User: The target is a DUF1499 domain-containing protein from Anaeromicrobium.

Target sequence: MKTGWIGLGAITVYTYSKNNSIPNNLGVHEGRLAKLPYARKGVSTQTNNFEKQIEPMKFKGSLEKSKERIKKIINRYSNSKIIKEEKNYLHVVFESSKMKFKDDVEFYFNEEKKIIDCRSVARVGYYDFKVNRKRYAKIREEYR

Starting nanobody, numbered sequentially along the chain: EVQLVESGGGLVQAGGSLRLSCVASGITGSLGLMAWYRQPPGNERDWVATIFGDATDYADSVKGRFTVSRDNAKNTLYLQMNSLEPEDTATYYCWDHNSDIWGQGTLVTVSS

A model of the two together, with the target as the first chain:
């Protein structure tokens, strides 16, 4: 086992490995999406961190109609793939064109409050400064 | 830990005005989305108004008559209700999205 490979090469391998691994904290637990990573660039409708806050969306009719509307918007993005869909939840991966960096975007459809929560987080933080915020703003505008 | 306390409800004649307050405690960091809902007697709780930062939104039934605002220094949410109608009679609730905590409500009765 090489004990001296820690350095730039190890950082590069770590970055590629993390980019290709689905985080293990995704999903909805008691009405909440995961907290944002401390060091990573991301946005969430459920954070009190001002710099990372985004505005939730409201339902357009039923949960099913609202989810279908989001899916239609997502399907217009050639760089997107819906990884998981449940009644109240979507997990979408977006991939950048040049470096193939992945962002995990989660939507939670709160039927009681008729609110759509979102969490959008780059897997490797130093390659995504404002992409998650800008993409969400576009989706939200199209969702209107 | 998060607590919301509404006040300002009461009996008012149609055409009158009331200002509701919701004082929040126990919130760390910046306030996120907050909202006013109301529950008319015998009916479900309905959305009234939402505020997120400087952005506001209103149910069609209250647009132009109600104004939501927020005083971040006092952690207080307001609902200014003008041109009140008997159909506005309800218990009004403040809601904090991030904690999913409701206040206990304040009753507004609008008489004709």
């Amino acid at each position: 086992m090489k004990t001296g490979w820690i350095g730039l090469g190890a950082i590069t391998v770590y970055t590629y490995s993390k980019n290709n691994s689905i985080p293990n904290n995704l999903g909805v637990h008691e009405g909440r999406l995961a907290k944002l990573p401390y060091a990573r660039k991301g946005v969430s409708t459920q954070t009190n961190n001002f710099e990372k806050q985004i505005e939730p969306m409201k339902f357009k009719g039923s949960l099913e109609k609202s989810k279908e509307r989001i899916k239609k918007i997502i399907n217009r993005y050639s760089n997107s793939k819906i990884i998981k869909e449940e009644k109240n939840y979507l997990h979408v991966v977006f991939e950048s064109s040049k470096m193939k960096f992945k962002d995990d975007v989660e939507f939670y459809f709160n039927e009681e409050k008729k609110i759509i929560d979102c969490r959008s987080v780059a897997r490797v933080g130093y390659y995504d400064f404002k992409v998650n915020r800008k993409r969400y703003a576009k989706i939200r505008e199209e969702y209107r | 830990e998060v607590q919301l306390v509404e006040s300002g409800g009461g009996l008012v004649q149609a055409g009158g005005s009331l200002r509701l307050s919701c004082v929040a405690s126990g919130i760390t960091g910046s306030l996120g989305l907050m909202a006013w809902y109301r529950q008319p007697p015998g009916n479900e709780r309905d959305w009234v108004a939402t505020i997120f930062g400087d952005a506001t939104d209103y149910a069609d039934s209250v647009k132009g008559r109600f104004t939501v605002s927020r005083d971040n220094a006092k952690n207080t949410l307001y609902l200014q209700m003008n041109s009140l109608e008997p159909e506005d009679t309800a218990t009004y609730y403040c809601w904090d999205h991030n904690s999913d905590i409701w206040g206990q409500g304040t009753l507004v009765t609008v008489s004709s």

Reply: All structures and outcomes here are computational predictions of the interface, not measurements.

User: Does the F52->S/W95->Q mutant enhance binding to the target?

Reply: No, it is predicted to reduce binding greatly. In the starting design, our template, CDR2 residue F52 rests against target Q53, I54 and E55, while CDR3 residue W95 covers target K113 and I115. The mutant cannot be placed reliably. Replacing both rings with smaller polar groups probably removes useful packing, though their effects cannot be separated here.

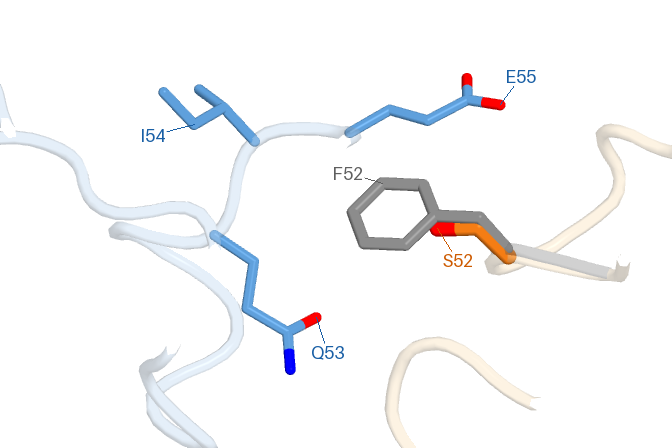
F52->S overlaid on the template's pose, with the old side chain gray, the new one orange and target Q53, I54 and E55 blue. These views use one predicted model apiece and draw its polar contacts as dashes; some don't hold up in repeat predictions, and the text doesn't count them.

User: Relative to the template, is I27->F/T28->V/S30->G a tighter or a looser binder?

Reply: Much looser, by prediction. In CDR1, I27 and T28 only graze target N48, but S30 makes backbone hydrogen bonds to target N48 and Q53 and leans on F50. The mutant's placement is uncertain. Glycine may make this loop too flexible, or the other edits may reshape it.

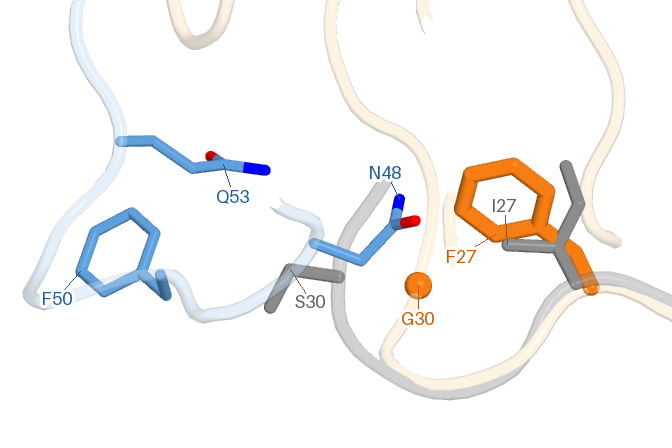
S30->G and I27->F overlaid on the template's pose, near target N48, F50 and Q53.

User: Does L33->K/F52->Y/N98->S reduce affinity for the target?

Reply: Yes, predicted affinity falls sharply. Binder L33 normally sits against target P56, and F52 against target Q53 through E55. Binder N98 touches target Q46 and hydrogen-bonds to R32 and T47. No dependable arrangement emerges for the mutant. Burying lysine's charge beside a proline could be costly, but any of the edits might contribute.

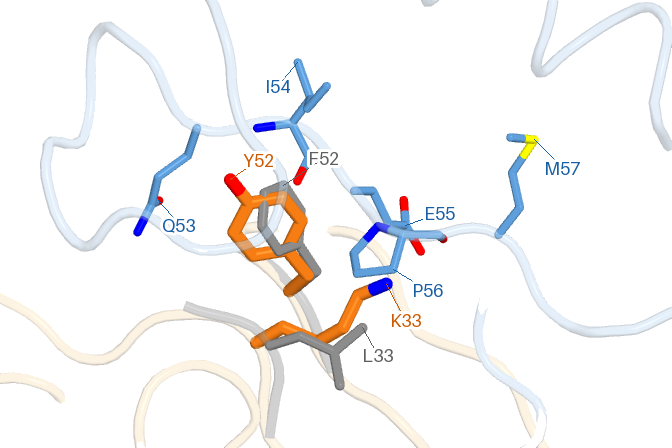
F52->Y and L33->K overlaid on the template's pose, along target Q53 through M57.

User: Does L33->F/F52->S improve binding?

Reply: No, modelled binding weakens. This puts a bulkier side chain by target P56 and removes the ring lying along target Q53 through E55. The new contacts are unresolved, but an aromatic group at binder position 33 apparently cannot stand in for the one at 52.

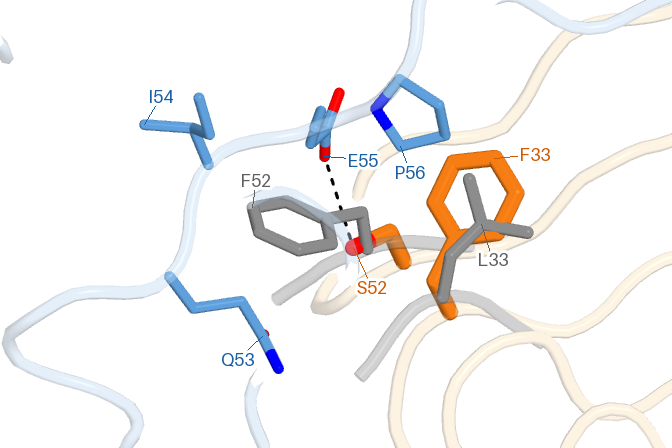
F52->S and L33->F beside target Q53, I54, E55 and P56.

User: Is L33->V alone tighter or looser than the template?

Reply: Far looser in the prediction. Valine is hydrophobic like leucine, but shorter and branched closer to the backbone. In this template it may not reproduce leucine's fit against target P56, although the mutant yields no trustworthy structure to confirm that.

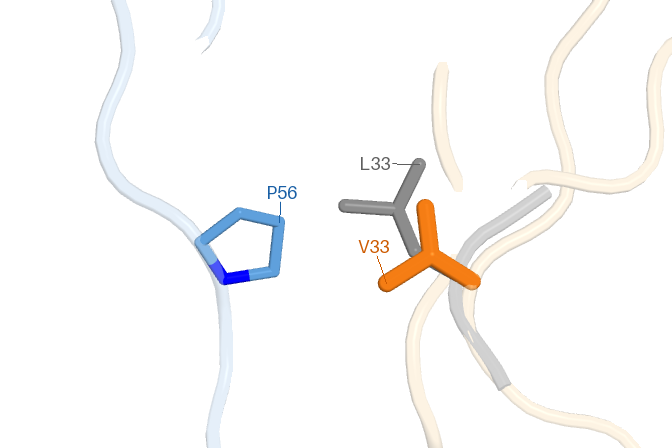
L33->V beside target P56.

User: Does I27->L/G29->T lower affinity?

Reply: Yes, computed affinity drops steeply. Both original residues only brush target N48, and the mutant has no clear placement, so contacts do not explain the loss. Glycine may permit a CDR1 backbone shape that threonine resists.

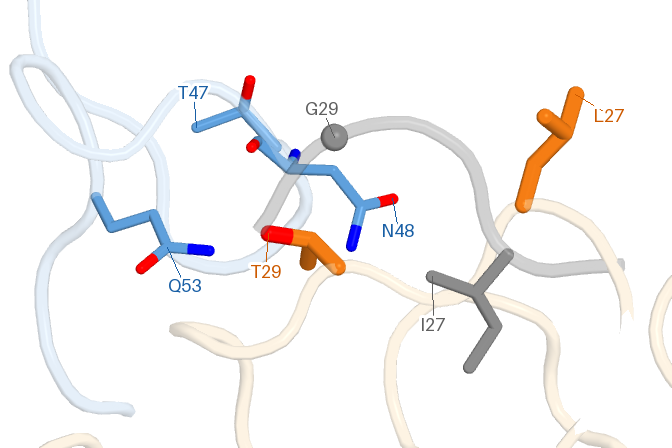
G29->T and I27->L overlaid on the template's pose, near target T47, N48 and Q53.

User: Does S30->D/L33->V/N98->L strengthen binding?

Reply: No, binding is expected to be much weaker. The edits alter the binder where it meets target N48 and F50, P56, and Q46 and T47, respectively, and leave its position uncertain. L33->V is already damaging alone in this template, so the result says little about the other two.

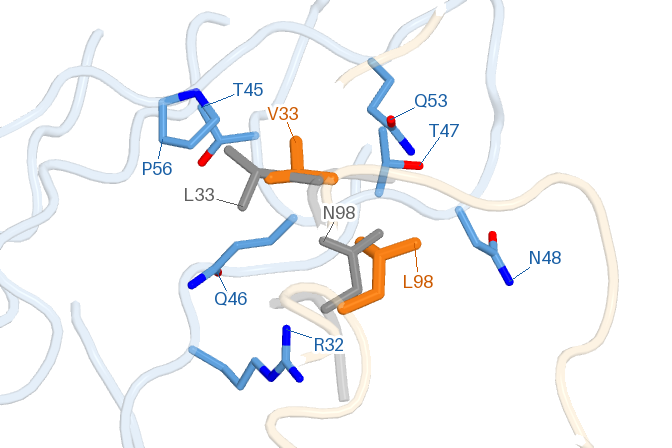
N98->L and L33->V with target R32, Q46, T47, N48 and P56.

User: Compared with the template, is W95->I tighter or looser?

Reply: It is predicted to be much looser. Tryptophan offers a broad, flat surface to target K113 and I115. No reliable complex emerges with isoleucine, suggesting that this spot needs the ring's size and shape as well as its hydrophobicity.

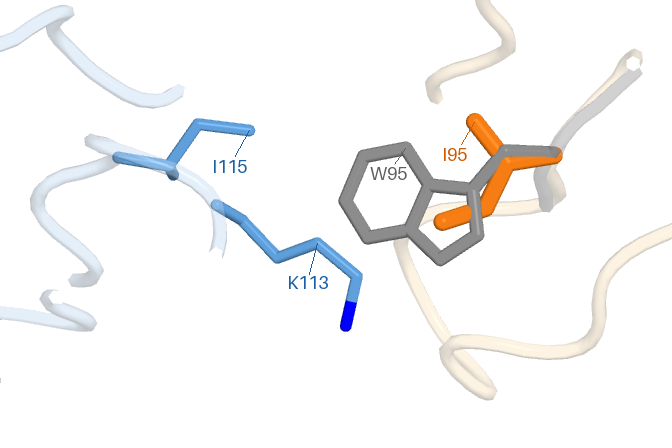
W95->I overlaid on the template's pose, beside target K113 and I115.

User: Does L33->P reduce affinity?

Reply: Yes, modelled affinity decreases greatly. The leucine that meets target P56 is gone, and the new contacts cannot be assigned. Proline has less reach, restricts the backbone and lacks an amide hydrogen, any of which could disturb the end of CDR1.

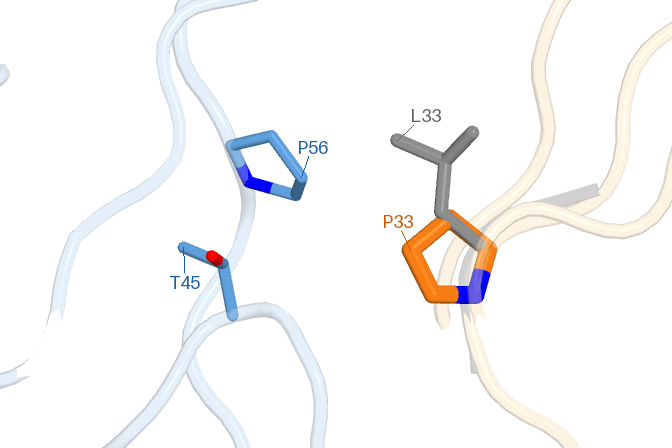
L33->P overlaid on the template's pose, near target T45 and P56.

User: Does H97->Y enhance binding?

Reply: No, it greatly weakens predicted binding. In CDR3, H97 nestles against target Q46 and I115 and hydrogen-bonds to target D117. Tyrosine can also donate a hydrogen bond, but its greater length may fit this site poorly. The mutant's geometry is too uncertain to check.

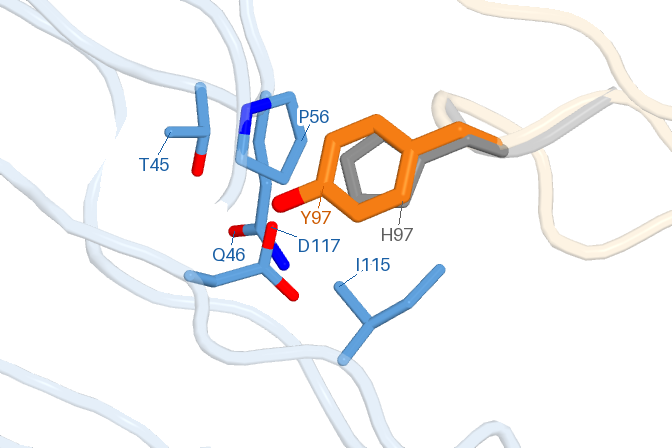
H97->Y overlaid on the template's pose, among target Q46, I115 and D117.

User: Is L33->Q a tighter or a looser binder than the template?

Reply: Far looser, as computed. Glutamine brings a polar amide to where leucine meets target P56, whose ring offers no hydrogen-bonding partner, and no convincing pose results. Together with valine and proline, this suggests that the starting arrangement depends on leucine's particular fit.

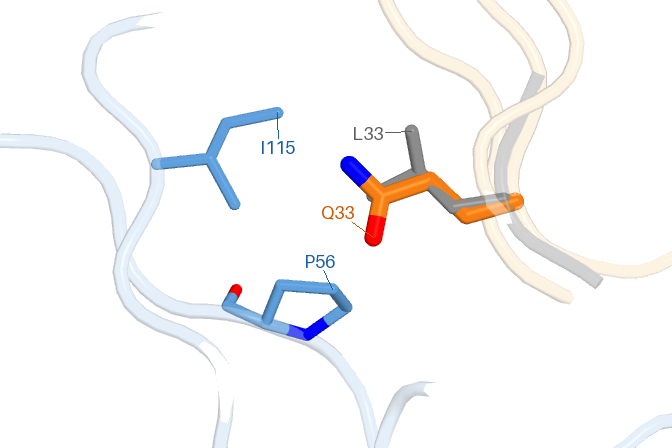
L33->Q overlaid on the template's pose, near target P56 and I115.

User: Does A55->G/N98->L lower affinity?

Reply: No, predicted affinity increases, and this mutant becomes the template. Binder L98 gives up asparagine's hydrogen bond to the target T47 backbone, but keeps its own backbone bond to target R32 and lies against N48 as well as Q46. Binder G55 loses alanine's faint contact with target E55.

Elsewhere, the binder's T28 backbone gains a hydrogen bond to target N48, and framework Y37 gains one to the target K113 backbone. Backbone bonds from binder S30 to target N48 and from binder L31 to target Q53 are lost, as is binder H97's contact with target Q46. Leucine's extra packing may help, but neither edit is tested alone.

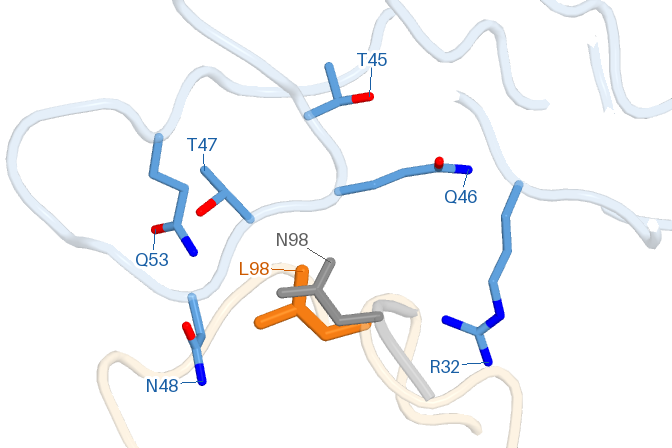
N98->L among target R32, Q46, T47 and N48.

User: Does F52->D improve binding?

Reply: Yes, modelled binding improves greatly, and the edit joins the template. Phenylalanine lies along target Q53 through E55, whereas aspartate forms salt bridges with target K58 and R140. The nanobody shifts: its L33 now also reaches target K58 and I115, and framework W47 meets target K114. Binder T28 and S30 lose their hydrogen bonds to target N48, and S30 leaves target F50.

Pairing a carboxylate with two basic residues seems to outweigh those losses. Serine and tyrosine, tried here alongside other edits, offer no such charge.

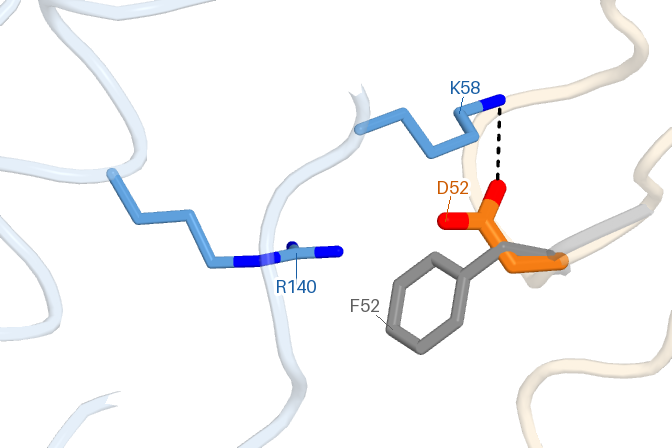
F52->D with target K58 and R140, the previous binder overlaid on the new pose.

User: Against this template, is L33->F/H97->Y/L98->H tighter or looser?

Reply: Much looser, according to the prediction. Binder F33 keeps leucine's contacts with target P56, K58 and I115. Binder Y97 retains the bond to target D117 and adds bonds to T45, while binder H98 adds bonds to target Q53 and E55. A salt bridge between binder D100 and target R32 disappears, but the contacts hardly explain so large a loss. Extra hydrogen bonds may fail to repay the cost of accommodating larger rings and stripping water from polar groups.

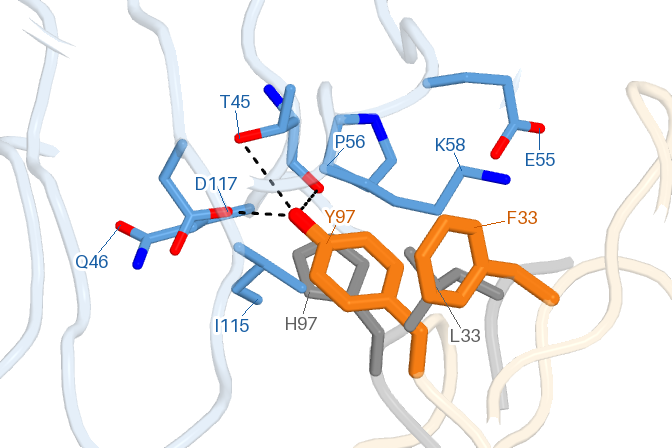
H97->Y and L33->F among target T45, P56, K58, I115 and D117.

User: Does T28->G/T50->L/T56->I reduce affinity?

Reply: Yes, computed affinity decreases. Binder positions 28 and 56 only skim target F50 and K58, respectively, before and after. Binder T50 touches target K58, and leucine extends that contact to K114 and I115. It might crowd the salt-bridging K58, but the contacts show no clear cause.

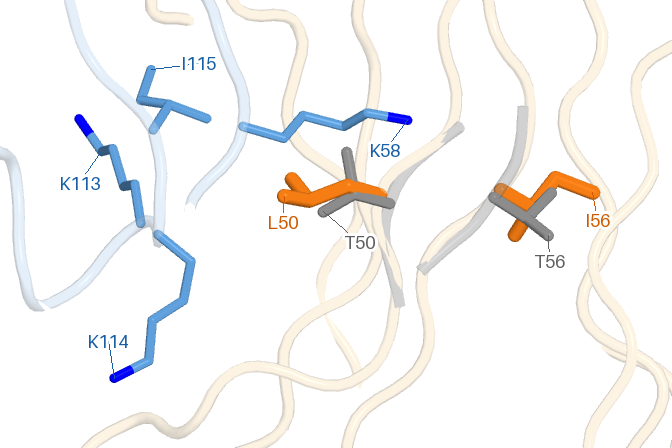
T50->L and T56->I near target K58, K114 and I115.

User: Does D54->Q/T56->V enhance binding?

Reply: No, predicted binding is about the same, so the template stays. Binder D54 forms salt bridges with target R140 and R144, while glutamine simply rests against R144. Binder position 56 remains at the fringe of target K58. Binder D52 also comes near the like-charged target E55, and binder D100 loses its bridge to target R32. The lost bridges may be worth little, as is common for those exposed to water.

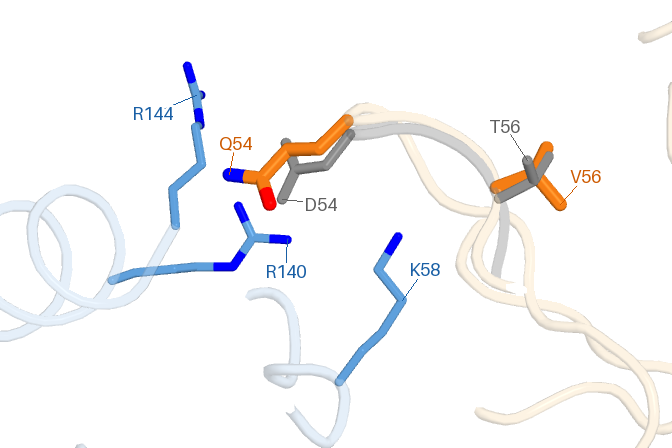
D54->Q and T56->V with target K58, R140 and R144.

User: Is L33->V/G53->T/D54->Q tighter or looser than the template?

Reply: Tighter in the prediction, and all three edits are carried forward. Binder G53 has no stable target contact, but T53 presses against target E55 and hydrogen-bonds to it through both backbone and side chain. Binder V33 keeps target P56 and trades K58 and I115 for E55. Binder Q54 lies against target R140 and R144 without salt bridges. Meanwhile, binder D52 meets target E55 despite their like charges, binder H97 leaves target I115, and binder D100 loses target R32.

Threonine's bonds are a plausible source of the gain, though no mutant isolates them. L33->V is very harmful in the starting design, so its acceptance here probably depends on the shifted pose or the accompanying edits.

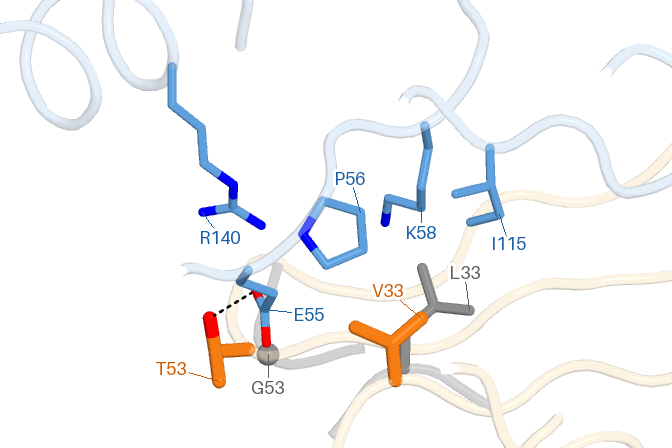
L33->V and G53->T with target E55, P56, K58 and I115.

User: Does H97->R lower affinity?

Reply: Yes, expected affinity falls a long way. Binder H97 fits against target T45 and P56 while bonding to D117. Arginine could in principle pair with that aspartate, yet the mutant finds no credible placement. As with tyrosine, a longer side chain seems unable to replace the compact histidine.

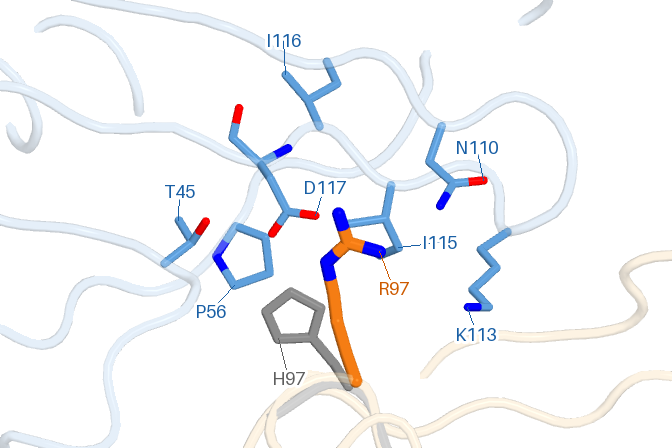
H97->R overlaid on the template's pose, near target T45, P56, I115 and D117.

User: Which design is best overall?

Reply: The one carrying L33->V/F52->D/G53->T/D54->Q/A55->G/N98->L. It is predicted to bind far better than the start, with a confidently modelled interface.

Its sequence: EVQLVESGGGLVQAGGSLRLSCVASGITGSLGVMAWYRQPPGNERDWVATIDTQGTDYADSVKGRFTVSRDNAKNTLYLQMNSLEPEDTATYYCWDHLSDIWGQGTLVTVSS

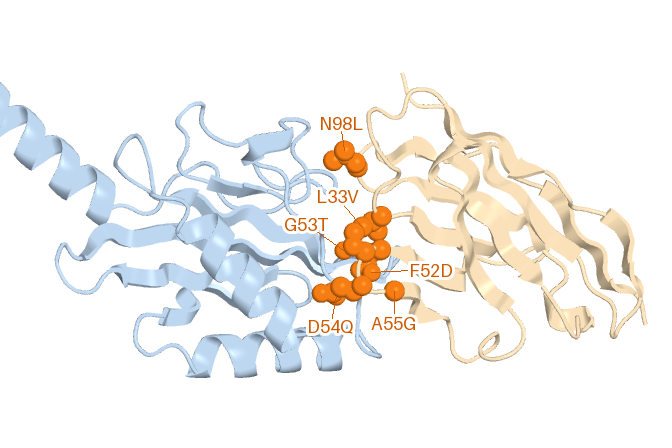
The whole final complex, with the target pale blue, the binder pale orange and side chains that differ from the start as orange spheres.

User: What does this target want from a binder?

Reply: The predictions favor an acidic CDR2 facing the target's basic residues. Binder D52, the clearest single gain, bridges target K58 and R140, while binder T50, D57 and the G55 backbone also engage K58. Beside these, they favor a small hydrogen-bonding residue at binder position 53 for target E55, and accept aspartate or glutamine at 54, though both conclusions rest on combined edits.

In CDR3, they favor the broad W95 ring against target K113 and I115, compact H97 bonded to target D117 and, less certainly, L98 against target Q53. Binder Y37, D100 and W102 further surround target K113, and binder W47 meets target K114. Binder position 33 suits an aliphatic side chain against target P56: leucine in the starting pose, with valine accepted in the final combination.

The predictions argue against shrinking binder W95, lengthening H97, or placing polar residues, proline or phenylalanine at 33. They also discourage adding bulk just to gain contacts, since a mutant can touch more of the target and still be predicted to bind less well.